# Reshaping a minibinder's interface with dihydrofolate reductase

Target, dihydrofolate reductase from *Magnetospirillum molischianum*: MRLNIIVAASQNGVIGYRGVMPWHIPDDLRHFKATTMGHPVIMGRKTWESIGEQFGQKTWERLGKQLPGRLNIVLTSAKVGMEVGSPFLVNSLERALVWAEAAGTGEAFIIGGAAIYELAMPLVERIYLTEVHRNVVGDAYFPNIDRTAWREVSREDRETHSFVVFDRAIVHA

Starting binder, 77 residues: DEDNIGLTPEQRRRKMNRDIVITSKHSLRQFQNALRKLEKVPDGDLSEEAKMMKKVSKKAIKYYKRKIKEAKERLAQ

The binder's first helix lay across target loops around G38, G69 and A103. Its second helix faced a largely hydrophobic patch formed by target M82, V84, F88 and W99. All structures here were predicted, and every verdict on binding was computed from them rather than measured. Each mutant was made from the best design so far and compared with it; substitutions always refer to the binder.

## The charged edge and the loop backbones

The first mutant carried E49R. On the second helix, E49 had formed a salt bridge with target R95 and rested against M82 and W99. With this substitution made, binding was predicted to be far poorer. The binder could not be placed reliably, plausibly because reversing the charge turned attraction to R95 into repulsion.

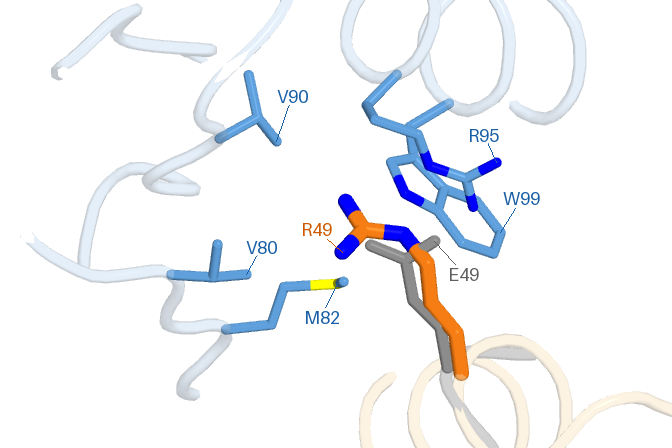
E49R laid onto the earlier pose, with the old side chain in gray, the new one in orange, and target residues including M82, R95 and W99 in blue. Each close-up shows one of several predicted models, with close polar atoms joined by dashes; the text counts only contacts that most of the models share.

Q30T changed a first-helix glutamine that hydrogen-bonded to the backbone of target G38, G69 and L71 and touched R70, A103 and T105. When it was modeled, the complex was greatly destabilized. No dependable pose emerged. Threonine was probably too short to span these loops as glutamine's amide had.

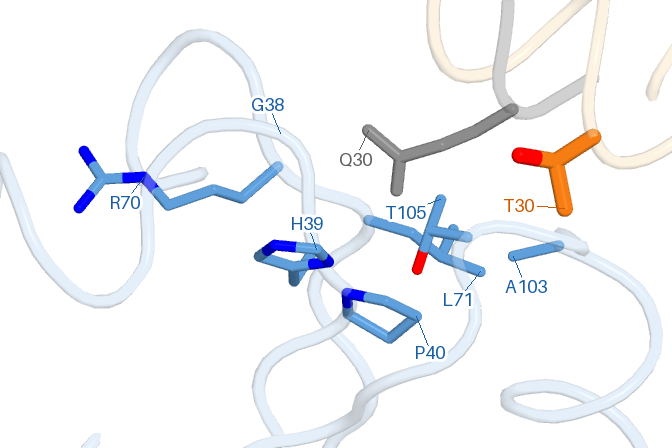
Q30T among target G38, R70, L71, A103 and T105.

## The hydrophobic patch and its surroundings

M53W replaced a second-helix methionine nestled against target M82, F88 and W99. Engineering it in made the binder a much looser predicted partner. The tryptophan kept F88 and W99 but traded M82 for L71, while binder Q30 and N33 stopped packing against target A103. The rigid ring may have nudged the first helix out of position.

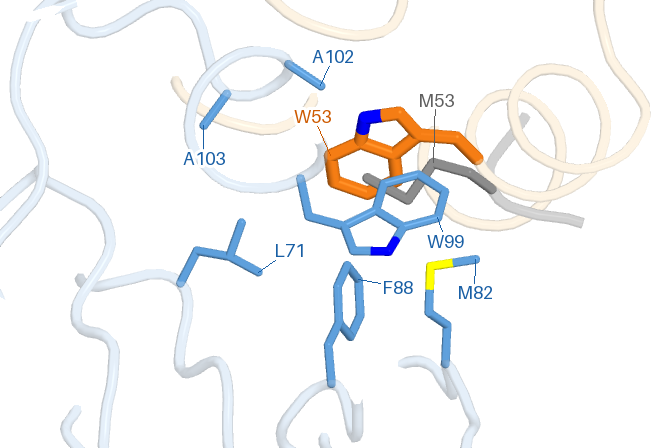
M53W beside target L71, M82, F88 and W99.

The next mutant paired M53Y, at the same position, with Y63R, which replaced a second-helix tyrosine lying against target V84. The takeaway was that predicted binding deteriorated sharply. The binder's placement was uncertain, and neither substitution was isolated, but the result fit the idea that position 53 suited a flexible chain better than a ring.

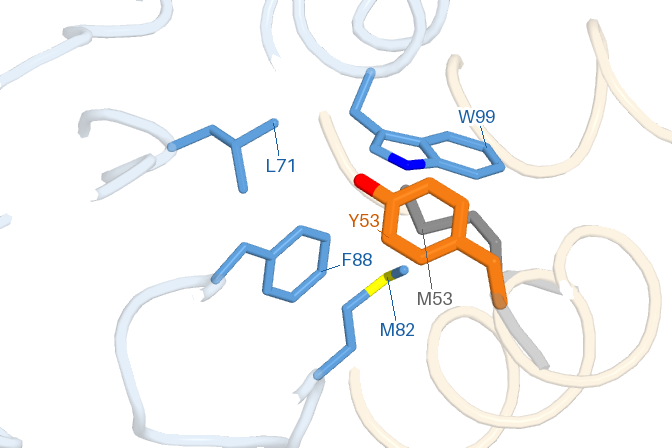
M53Y laid onto the earlier pose, near target L71, M82, F88 and W99.

D19E and F31Y came together on the first helix, where D19 had no consistent partner and F31 touched target F88. Once both were in the sequence, computed affinity was higher. E19 formed a salt bridge with target K33, presumably through its extra reach, and Y31 touched target L71 as well as F88. Either could have supplied the gain, and both were carried forward.

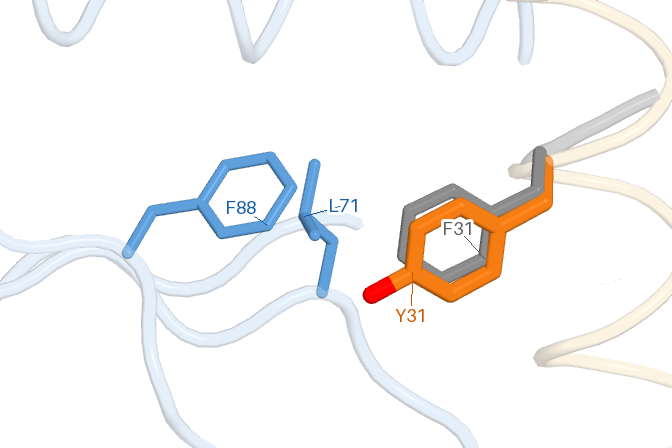
F31Y with target L71 and F88.

E49D shortened the glutamate that paired with target R95, touched M82 and W99, and by now also hydrogen-bonded to W99. It seemed to leave predicted affinity intact. Aspartate kept the salt bridge and the packing against W99, but lost the hydrogen bond and M82. Taken with E49R, this suggested that charge mattered more than length here. The best design so far retained E49.

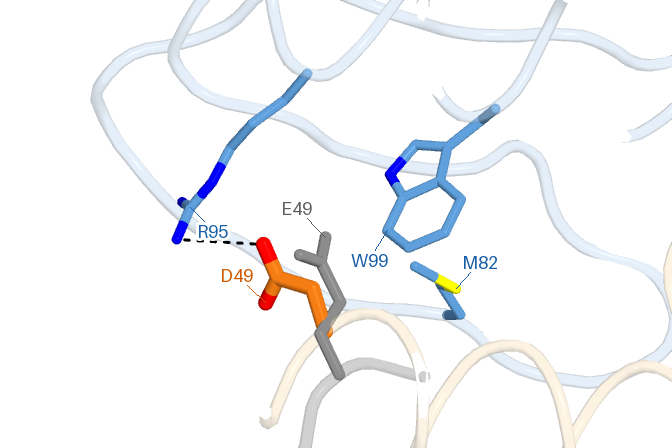
E49D with target M82, R95 and W99.

## The flanks of the two helices

K59Y replaced a second-helix lysine that only grazed target V84. With this substitution made, binding was expected to be poorer. The binder adopted a different pose, with Y59 against target V98, E101 and A102. The new contacts thus came with a rearranged interface, apparently a less favorable one.

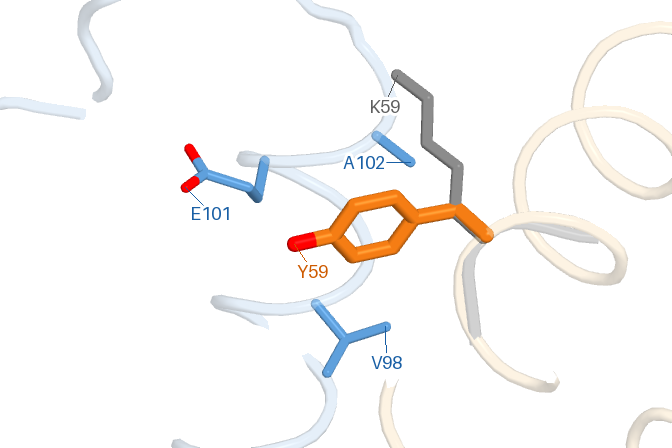
K59Y near target V98, E101 and A102, with the old binder laid onto the new pose.

S27I and K37S both fell on the first helix. S27 had brushed target G69 and R70, while K37 had hydrogen-bonded to the backbone of target E101 and touched A102. When the pair was modeled, the complex's stability was essentially unaffected. I27 settled against target G69 and L71, and S37 made no lasting contact. A gain may have offset a loss, or both may have mattered little. Neither was kept.

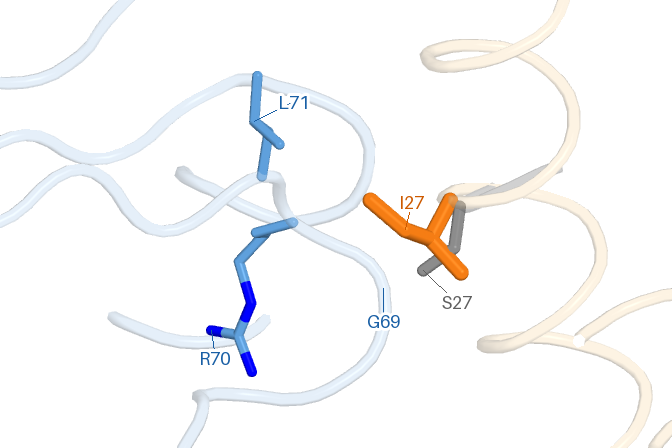
S27I beside target G69, R70 and L71.

Y63W enlarged the aromatic side chain resting on target V84. Engineered this way, the binder was predicted to be about as tight a partner as before. The tryptophan also reached target L63 and G64, binder Q30 added contacts with target H39 and L71, and binder Y31 hydrogen-bonded to target Q66. However, binder N33 let go of target G104, and K37 lost its hydrogen bond to target E101. These shifts perhaps balanced out, and Y63 stayed.

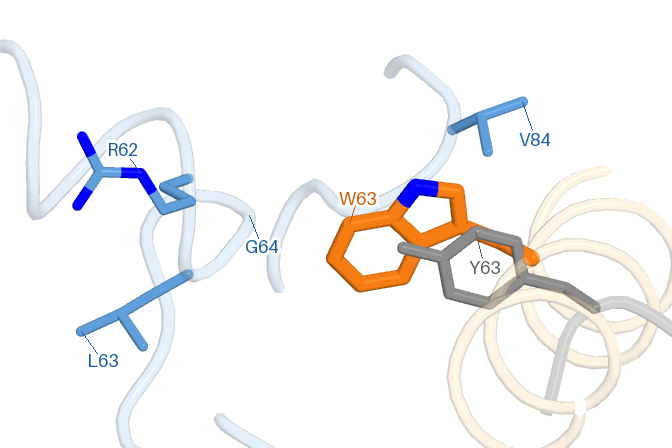
Y63W with target R62, L63, G64 and V84.

## The N-terminal loop and the middle of the first helix

E2T was combined with Q30E. In the binder's N-terminal loop, E2 had only skimmed target P26, whereas Q30 still hydrogen-bonded to the backbone of target G38, G69 and L71. The takeaway here was a steep deterioration in predicted binding. No trustworthy pose was found. Q30E was the likelier cause, though it was not isolated: glutamate has nearly glutamine's shape, but it carries a charge and cannot donate hydrogen bonds to backbone carbonyls.

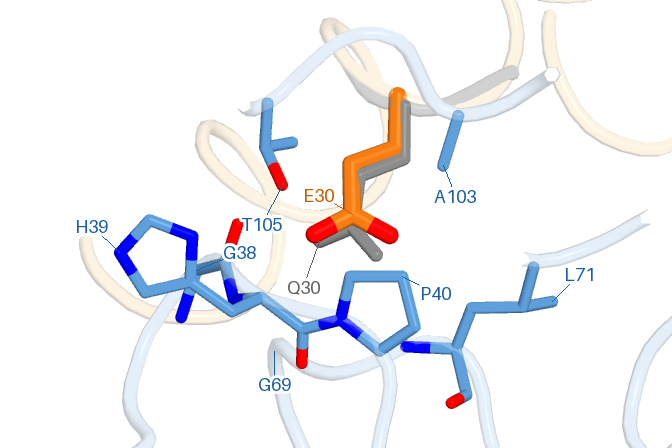
Q30E laid onto the earlier pose, among target G38, G69, L71 and A103.

A34M lengthened an alanine that touched target A102 and shared a backbone-to-backbone hydrogen bond with it. Once methionine was in the sequence, predicted affinity was higher. M34 preserved those interactions and extended to target F88, while binder T23 picked up target G69. The flexible nonpolar chain probably filled space that alanine had left open. A34M joined D19E and F31Y in the best design so far.

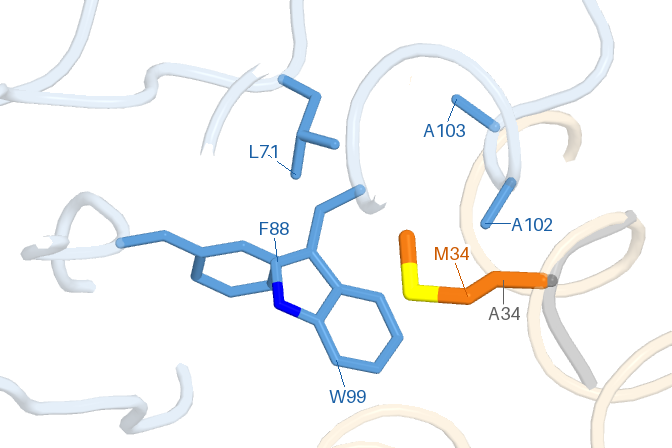
A34M amid target L71, F88, W99 and A102.

## The rim of the interface

D3Q and M52F altered a loop aspartate that formed a salt bridge with target R30 and a second-helix methionine that touched target M82. Together they seemed to diminish computed affinity. Q3 scarcely reached R30, and F52 found no partner beyond M82. Binder T23, E49 and V56 also lost contact with target G69, M82 and E83, respectively. The missing charge, the stiffer ring or both could have been responsible.

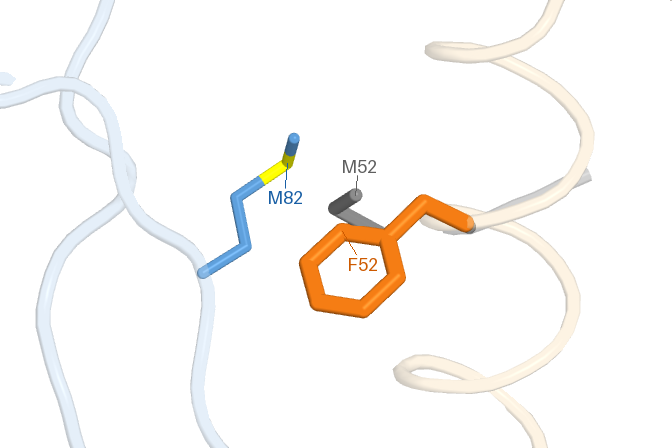
M52F against target M82.

E19L and A60L replaced the glutamate paired with target K33 and a second-helix alanine touching target V84. With both made, binding was predicted to be poorer. L60 added target F88, but L19 hardly met K33, and binder E2 and T23 slipped off target P26 and G69, respectively. Losing the salt bridge may have contributed, though its effect could not be separated from that of L60.

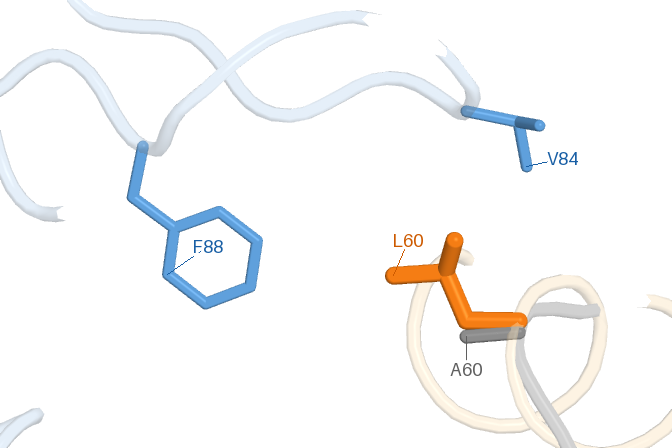
A60L with target V84 and F88.

N33S shortened a first-helix asparagine that lay against target A103 and G104 and hydrogen-bonded to their backbone. When it was modeled, the complex was about equally stable. Serine bonded to the backbone of target A102 and A103 instead, and binder M34 gained target L71. A smaller polar group could apparently do similar work here. N33 was retained.

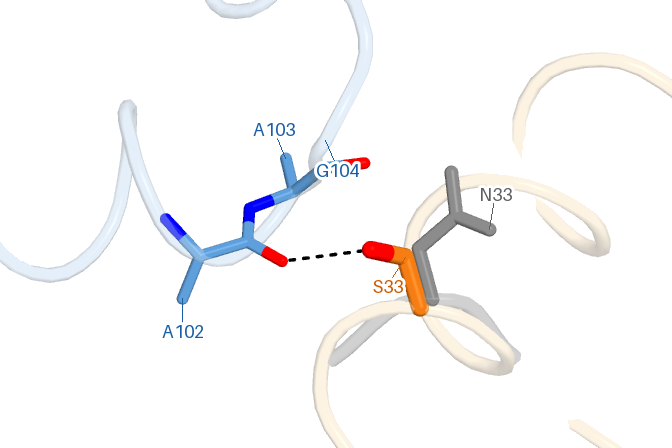
N33S beside target A102, A103 and G104.

A60H again replaced the alanine on target V84, this time alone. Engineering it in left the binder a comparable predicted partner. Histidine kept V84, reached target F88 and hydrogen-bonded to the backbone of E83, while binder V56 and Y63 gained target W99 and G85, respectively. Meanwhile, binder D3 and E19 lost their salt bridges, and T23 lost target G69. Gains along the second helix may have been paid for elsewhere, and A60 stayed.

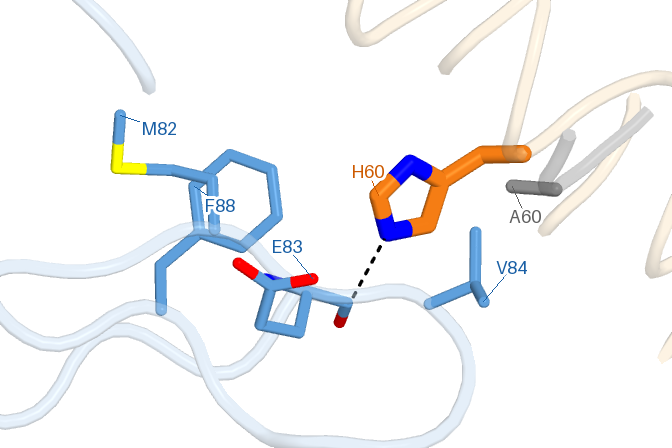
A60H near target M82, E83, V84 and F88.

## The center of the site

S27A and Q30K changed the serine lightly touching target G69 and R70 and the glutamine bonded to the backbone of target G38, G69 and L71. The takeaway was that modeled binding deteriorated severely. The binder had no reliable placement. Although S27A was not isolated, the result echoed the other Q30 mutants: lysine, like glutamate, is charged and cannot both donate and accept hydrogen bonds as an amide does.

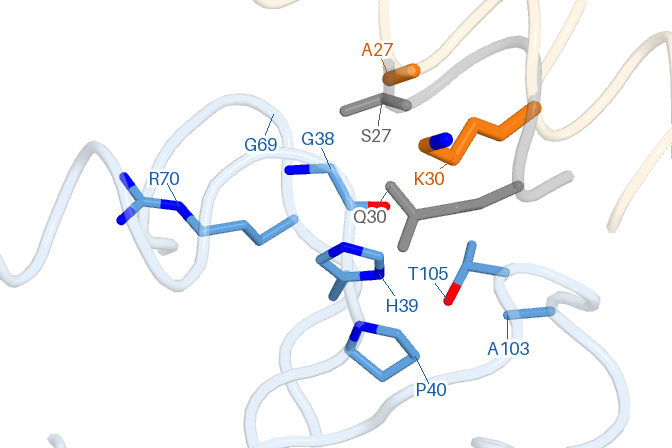
Q30K and S27A among target G38, G69, R70, A103 and T105.

M34S came with K59M. M34 had lain against target F88 and A102, with a backbone hydrogen bond to the latter, and K59 now rested on target V84. Once both were in the sequence, expected affinity was far lower. There was no dependable pose whose contacts could explain the drop. Losing the nonpolar bulk at position 34 was a plausible cause, but K59M may have shared the responsibility.

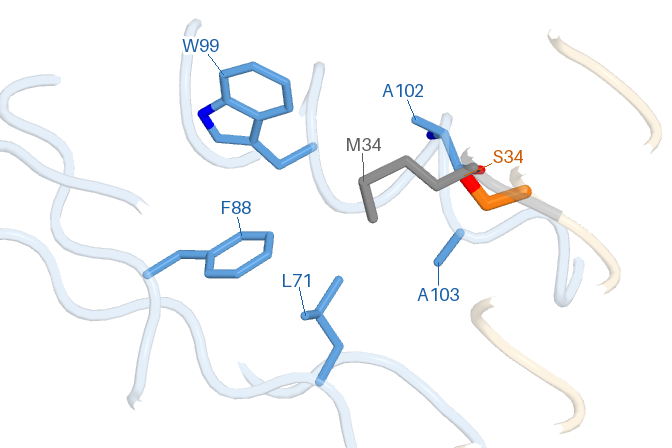
M34S with target L71, F88, W99 and A102.

## The whole interface

The best design overall carried D19E, F31Y and A34M. Its interface was modeled with confidence, and its predicted binding was far better than that of the starting binder.

Final sequence: DEDNIGLTPEQRRRKMNREIVITSKHSLRQYQNMLRKLEKVPDGDLSEEAKMMKKVSKKAIKYYKRKIKEAKERLAQ

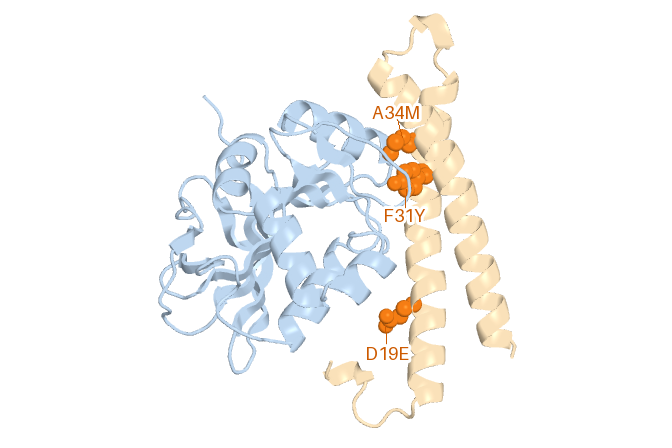
The final complex, with the target in pale blue, the binder in pale orange, and the side chains changed by D19E, F31Y and A34M as orange spheres.

Against this target, the predictions favored a glutamine at binder position 30 to link the backbone of target G38, G69 and L71. Beside it, they favored hydrophobic cover for target F88 and its neighbors: an aromatic ring at binder position 31 and flexible methionines at 34 and 53. Position 49 suited either acidic residue opposite target R95, and position 33 accepted asparagine or serine for backbone hydrogen bonds. Acids at binder positions 3 and 19, facing target R30 and K33, may have helped, although neither was tested alone.

The predictions argued against replacing Q30, putting a positive charge at 49 or fitting a ring at 53, and they favored leaving lysine at 59. Larger side chains at 27, 60 and 63 added contacts without improving predicted binding in the mutants that carried them, so each new contact had to be weighed against what the rest of the interface gave up.